Edits to a minibinder against a LuxR family regulator

The target is a LuxR family transcriptional regulator from Actinomycetes, possibly a single domain of it. Its site comprises two largely helical stretches that combine nonpolar side chains, charged groups and an exposed loop backbone. All structures and binding effects here are computational predictions, with no experimental measurement behind them.

Target: MAAVAPGPLSALTPQQLRVARHVAEGLTNREVAAVLALSHRTVDHHLRNVFAALGIRSRVQLVHALIPLSPRPAEARR

Starting binder: SDGEEEERELRRELRELEDDIEEVETFIQEIAIQIQANRASPSGSEPVLAALEAEYRVLQRFRDHILRDLVELEAEIAQAEEERRRRRRRKRR

This is the structural model for those sequences.
């Protein structure tokens, strides 16, 4: 049996990742559809698959999940 | 009818935006709490605080974007509803 793939981002196709990035920038599904030359239904399908793969339920949670996390501060070079 | 179906789609979009606004406000509030906790710490970290403040700004931009869409959508729905009410009122005369 094949090994389980790590992480939710590895489960996304490149197109699904592109949709997710635009939504995280604040674009509505209609705006994403226009930018990517896709139908609204296609964008909606991609976004639902992104939600399932990431274990989230909303566009807002997607925005939050994709923001770069704060780095742990360097302890200090003493 | 077609007009009723289009109005239903607009109202569904409106509800989605309202849900987004409510949720993003919760995240913004949580981030604000974390910012205050970091400032209160005697050994507070400037890179951590800067990252939290950047996250706060991103969420606020997202909220501002959907608020504009919501206002526009509310206006479209209100106009459609008023035209339907006026058309029905005229037919009854």
């Amino acid at each position: 049996m094949a090994a389980v793939a790590p992480g939710p981002l590895s489960a996304l196709t490149p197109q699904q990742l592109r949709v997710a990035r635009h939504v995280a920038e604040g674009l509505t599904n209609r705006e994403v559809a226009a930018v990517l030359a896709l139908s609204h239904r296609t964008v909606d399908h991609h976004l639902r698959n992104v939600f399932a793969a990431l274990g989230i339920r909303s566009r807002v949670q997607l925005v939050h999940a994709l923001i770069p996390l704060s780095p742990r501060p360097a302890e200090a070079r003493r | 009818s077609d007009g009723e179906e289009e109005e239903r789609e607009l109202r569904r979009e409106l509800r989605e935006l309202e849900d987004d606004i409510e949720e993003v406000e919760t995240f913004i509030q949580e981030i604000a709490i974390q910012i205050q906790a970091n400032r209160a710490s005697p050994s507070g970290s400037e890179p951590v605080l800067a990252a939290l403040e950047a996250e706060y700004r991103v969420l606020q931009r997202f909220r501002d974007h959907i608020l504009r869409d919501l206002v526009e959508l509310e206006a479209e729905i209100a106009q459609a509803e008023e035209e339907r009410r006026r058309r029905r009122r005229r037919k009854r005369r």

The 93-residue binder presents two helices to the site. On the first, Asp20 forms a salt bridge with target Arg59, and Val24 rests against target Val60. Each candidate carries edits to the template, meaning the best design so far.

The first candidate is E55M/D69L. Binder Glu55 hydrogen-bonds to target His64 and lies against Ile67, while binder Asp69 sits near the like charge of target Glu31. Computed against the template, the pair is negative for binding. No reliable placement emerges, so the effect of losing these polar groups is uncertain.

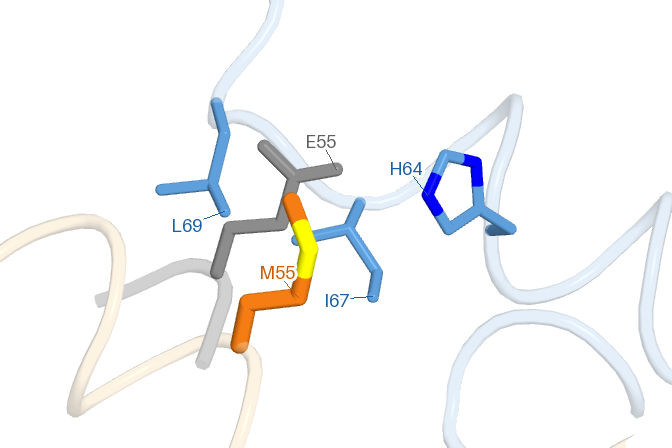
E55M near target His64, Ile67 and Leu69, with the old side chain gray, the new one orange and target residues blue. The close-ups each come from a single predicted structure, whose polar contacts are dashed; only those that persist from model to model count as bonds in the text.

In F27L/V48S/E55Y, Glu55 changes alongside Phe27, which covers target Val60 and His64, and Val48, which has no lasting contact. Swapped into the template, these edits severely impair predicted binding. The binding mode is unresolved, and no single edit can be blamed.

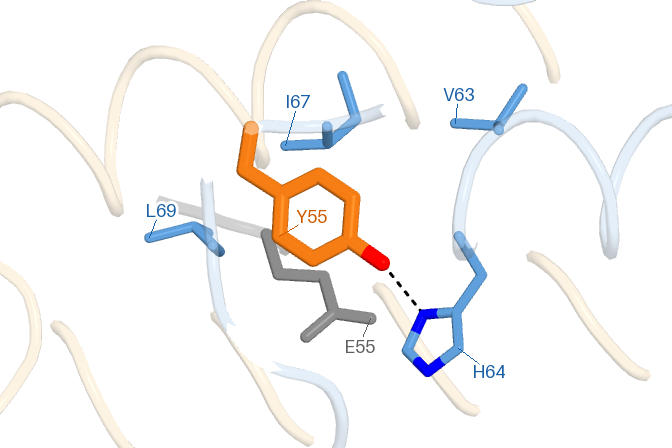
E55Y beside target Val63, His64, Ile67 and Leu69.

F27M/A50R/D69N revisits Phe27 and Asp69 and replaces the noncontacting Ala50. Computationally, this binder compares favorably with the template and succeeds it. Met27 keeps the contacts of Phe27, and Arg50 stays free. Asn69 hydrogen-bonds to the backbone of target Gly26 and touches Thr28, plausibly benefiting from a neutral amide near Glu31. The binder also shifts: its His65 trades hydrogen bonds with target Gly26 and Glu31 for one to the Glu25 backbone, and its Glu72 approaches Glu31.

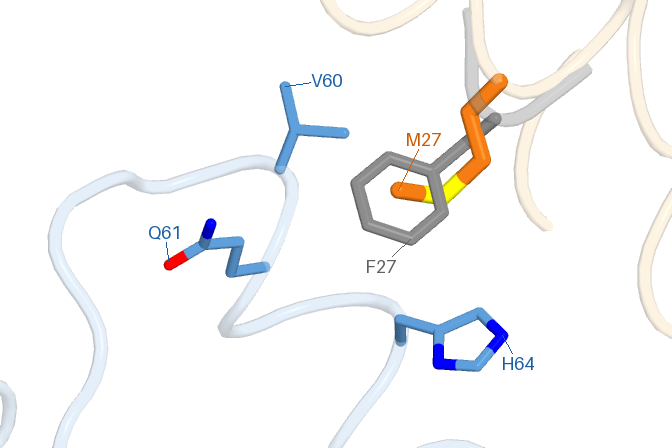
F27M with target Val60, Gln61 and His64.

E13D/D20E/E23I alters the first helix. Glu13 grazes target Arg30, Asp20 now only brushes target Arg59 and Val60, and Glu23 hydrogen-bonds to target Ser58 while leaning on Val60. With these edits in place, predicted affinity falls sharply. The complex is poorly defined, though the inability of isoleucine to bond with Ser58 may contribute.

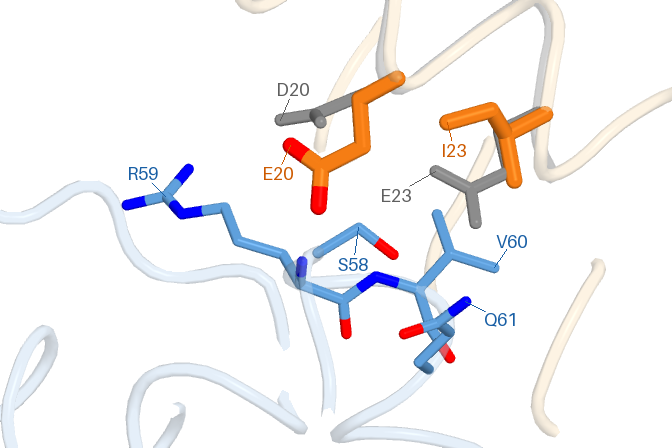
D20E/E23I overlaid on the template's pose, near target Ser58, Arg59, Val60 and Gln61.

A51V/L59A/F62H involves the second helix. Ala51 makes no stable contact, Leu59 meets target Val63, and Phe62 nestles among target Ala24, Gly26, Arg59, Val60 and Val63. Modeling suggests a large loss of affinity. No dependable arrangement is found, perhaps because both contact positions give up nonpolar surface.

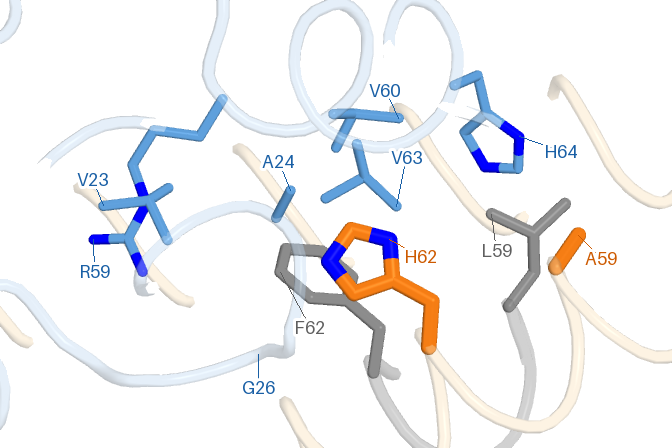
F62H/L59A among target Val23, Ala24, Gly26, Arg59, Val60, Val63 and His64.

N69D/E76F replaces Asn69, the partner of target Gly26 and Thr28, and Glu76, which forms a salt bridge with target Arg30. The predicted result is worse than the template. In a shifted pose, Asp69 still touches Thr28 but loses the backbone bond and faces the negative Glu31. Phe76 finds no partner, and binder His65 releases target Glu25. Charge repulsion and the missing salt bridge could both matter.

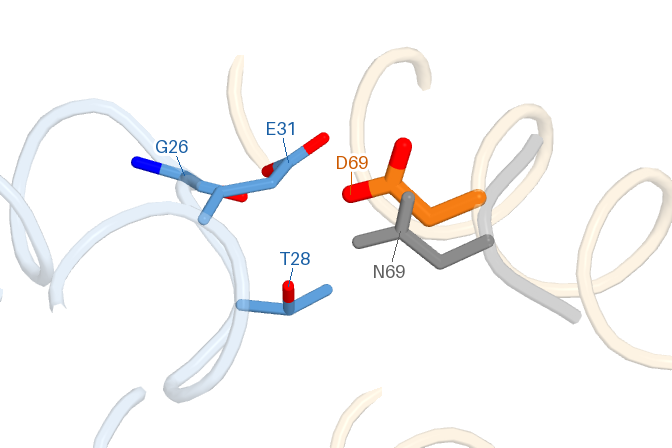
N69D beside target Gly26, Thr28 and Glu31.

E23N/E55D/F62L shrinks Glu23 at target Ser58, Glu55 at target Ile67, and Phe62 in its nonpolar niche. The combination computes as strongly negative for binding. Its placement is uncertain, and the smaller side chains may no longer reach or fill their sites.

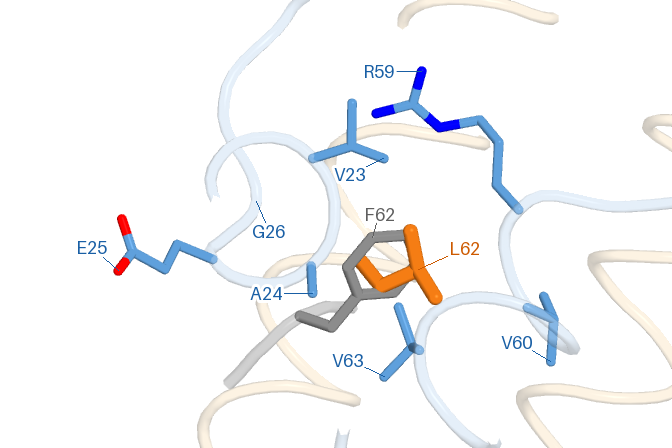
F62L with target Val23 through Gly26, Arg59, Val60 and Val63.

E23L/M27Q/P47T changes Glu23 again, together with Met27, at target Val60 and His64, and Pro47, which skims target Ala74. Introduced into the template, the set impairs predicted binding. Leu23 keeps Val60 but loses Ser58, Gln27 adds a hydrogen bond to His64, and Thr47 is unengaged. Binder His65 gains a bond to target Glu31, but both it and Asn69 lose their backbone bonds. The new bonds apparently do not compensate.

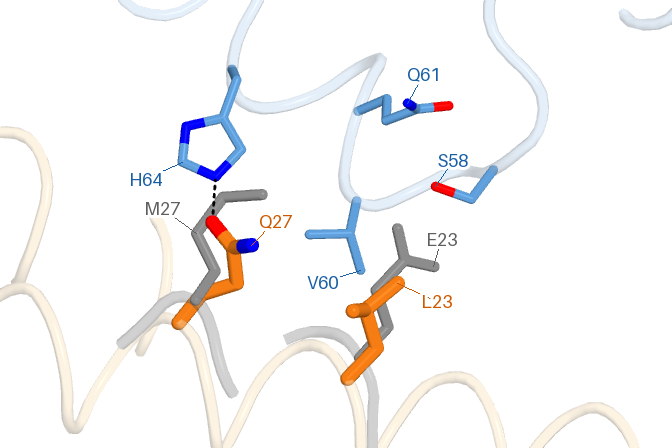
M27Q/E23L near target Ser58, Val60, Gln61 and His64.

F62N/E76M replaces the ring beside target Val63 and the acid paired with target Arg30. Computationally, this candidate binds far less favorably than the template. It has no well-defined position. Asparagine is probably too small and polar for the niche, and methionine cannot form a salt bridge.

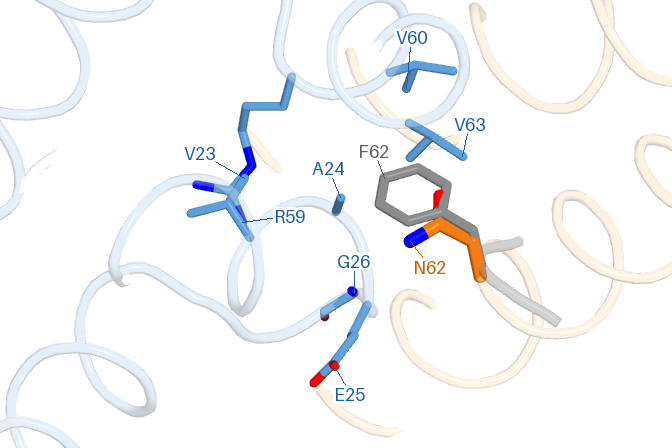
F62N amid target Val23 through Gly26, Arg59, Val60 and Val63.

E23Y/R50F/E55M edits Glu23 at target Ser58 and Val60, the uninvolved Arg50, and Glu55 at target Ile67. When these edits enter the binder, expected affinity drops steeply. No trustworthy contacts are available to explain this, although the result fits a preference for glutamate at binder position 23.

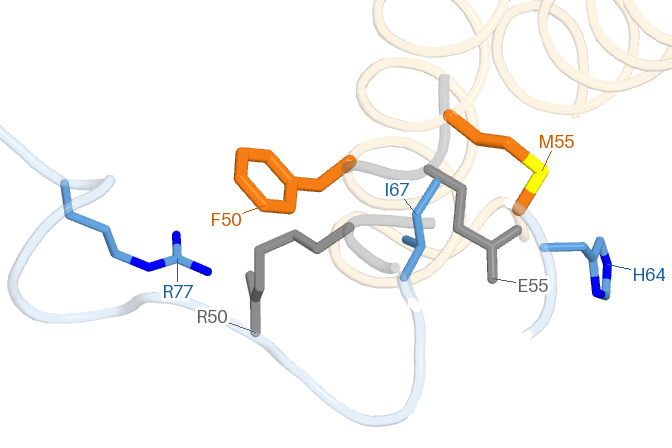
E55M/R50F with target His64, Ile67 and Arg77.

P47D/R50H/F62M combines Phe62, with its broad contacts around target Val60 and Val63, and two residues with little or no contact, Pro47 and Arg50. Modeling indicates that the binder loses much of its affinity. The geometry is unreliable, but a flexible methionine may be a poor substitute for a flat ring.

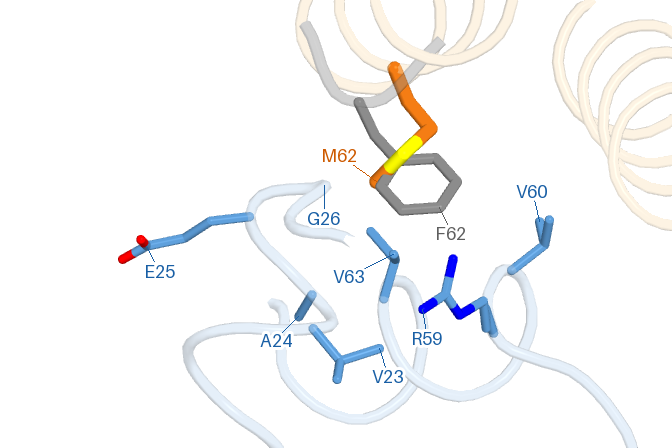
F62M overlaid on the template's pose, with target Val23 through Gly26, Arg59, Val60 and Val63.

E9I/I31Y/L59H changes Glu9 and Ile31, neither in regular contact, and Leu59, which lies against target Val63. The prediction is better than the template, and these edits are carried forward. His59 retains Val63 and also reaches target His64, which Tyr31 brushes and binder Met27 leaves. Ile9 remains free. The new rings may cover His64 more effectively, though their contributions are not separated.

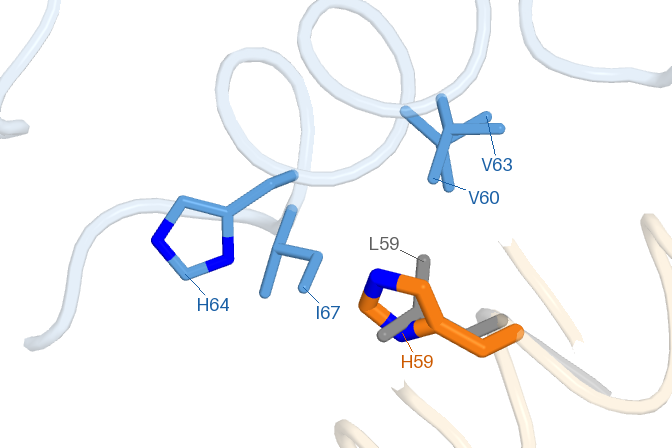
L59H beside target Val60, Val63, His64 and Ile67.

M27W/E55I/F62L alters Met27, now only lightly touching target Val60, Glu55 at target Ile67, and Phe62 at target Ala24, Gly26, Arg59 and Val63. Relative to the template, the computed effect on binding is strongly negative. The binder cannot be placed with confidence, as with the earlier edits that remove the Phe62 ring.

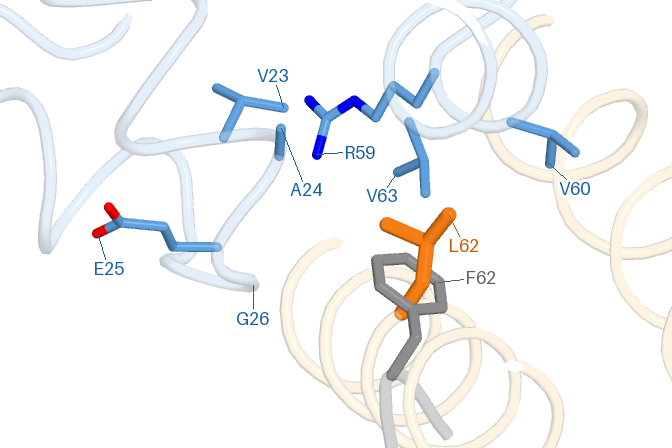
F62L surrounded by target Val23 through Gly26, Arg59, Val60 and Val63.

In H65K/L73G, the outgoing His65 bonds to the backbone of target Glu25 and rests on Gly26 and Leu27, while binder Leu73 grazes target Arg30. Placed in the template, the pair boosts predicted binding and is retained. Lys65 gives up the backbone bond, keeps Gly26 and Leu27, and forms a salt bridge with target Glu31. Gly73 has no contact, so the complementary charge is the likelier cause.

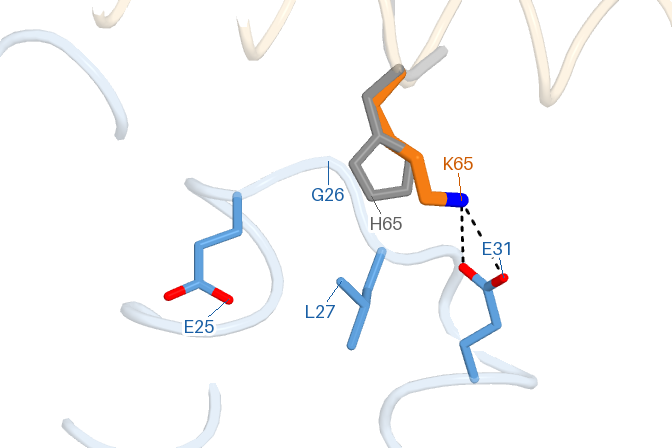
H65K with target Glu25, Gly26, Leu27 and Glu31.

E55A/F62S truncates Glu55 at target Ile67 and Phe62 in the niche beside target Val63. The computed binding compares very unfavorably with the template. Ala55 only skims Ile67, and Ser62 keeps just a faint contact with Val63. The binder moves, bringing its Ala51 against target Leu69 and separating its Glu16 from target Arg59. An underfilled niche is a plausible explanation.

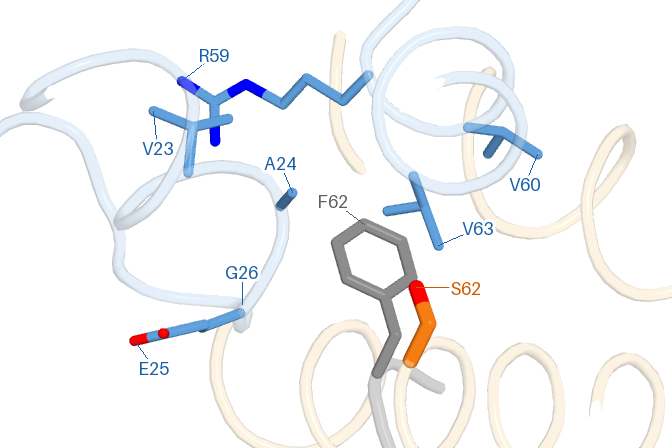
F62S near target Val23 through Gly26, Arg59, Val60 and Val63.

E6M/E55A/D64G shortens Glu55 at target Ile67 and changes the noncontacting Glu6 and Asp64. With these edits, predicted affinity holds about level, and the template stands. Ala55 again skims Ile67, while Met6 and Gly64 stay free. Binder Glu13 gains a salt bridge with target Arg30, Glu72 nears target Glu31, and Phe62 loses target Arg59. Since E55A is tolerated here, F62S probably accounts for the preceding loss.

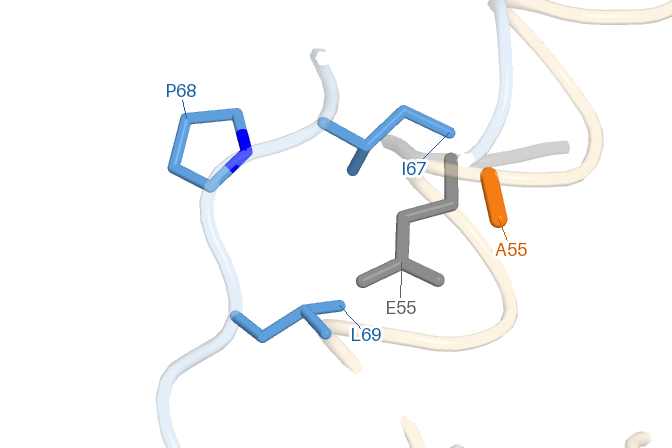
E55A beside target Ile67, Pro68 and Leu69.

The best design carries E9I/F27M/I31Y/A50R/L59H/H65K/D69N/L73G. It is predicted to bind far better than the starting binder, with a confidently modeled interface.

Final binder: SDGEEEERILRRELRELEDDIEEVETMIQEYAIQIQANRASPSGSEPVLRALEAEYRVHQRFRDKILRNLVEGEAEIAQAEEERRRRRRRKRR

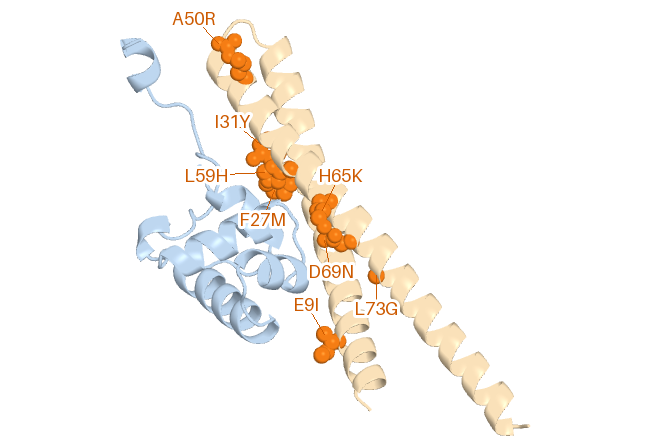
The final complex, with the target pale blue, the binder pale orange and side chains that differ from the start as orange spheres.

The predictions favor a nonpolar center with matched polar groups around it. Binder Phe62 fills the niche at target Ala24, Gly26, Arg59 and Val63, and every candidate replacing it fares far worse, although always with other edits. Binder Val24, His59 and Val58 cover target Val60, Val63 and Ile67, respectively, and Tyr31 hydrogen-bonds to target His64. Binder position 55 can accept alanine, though candidates with its other replacements all score below their templates.

Around this center, the predictions favor acids at binder positions 16 and 20 for target Arg59, and at 76 for target Arg30. They also favor Glu23 for target Ser58, Lys65 for target Glu31, and neutral Asn69 for the target Gly26 backbone. They argue against an acid at binder position 69, against smaller or more polar residues at 62, and against giving up the hydrogen bond at 23 or the salt bridge at 76.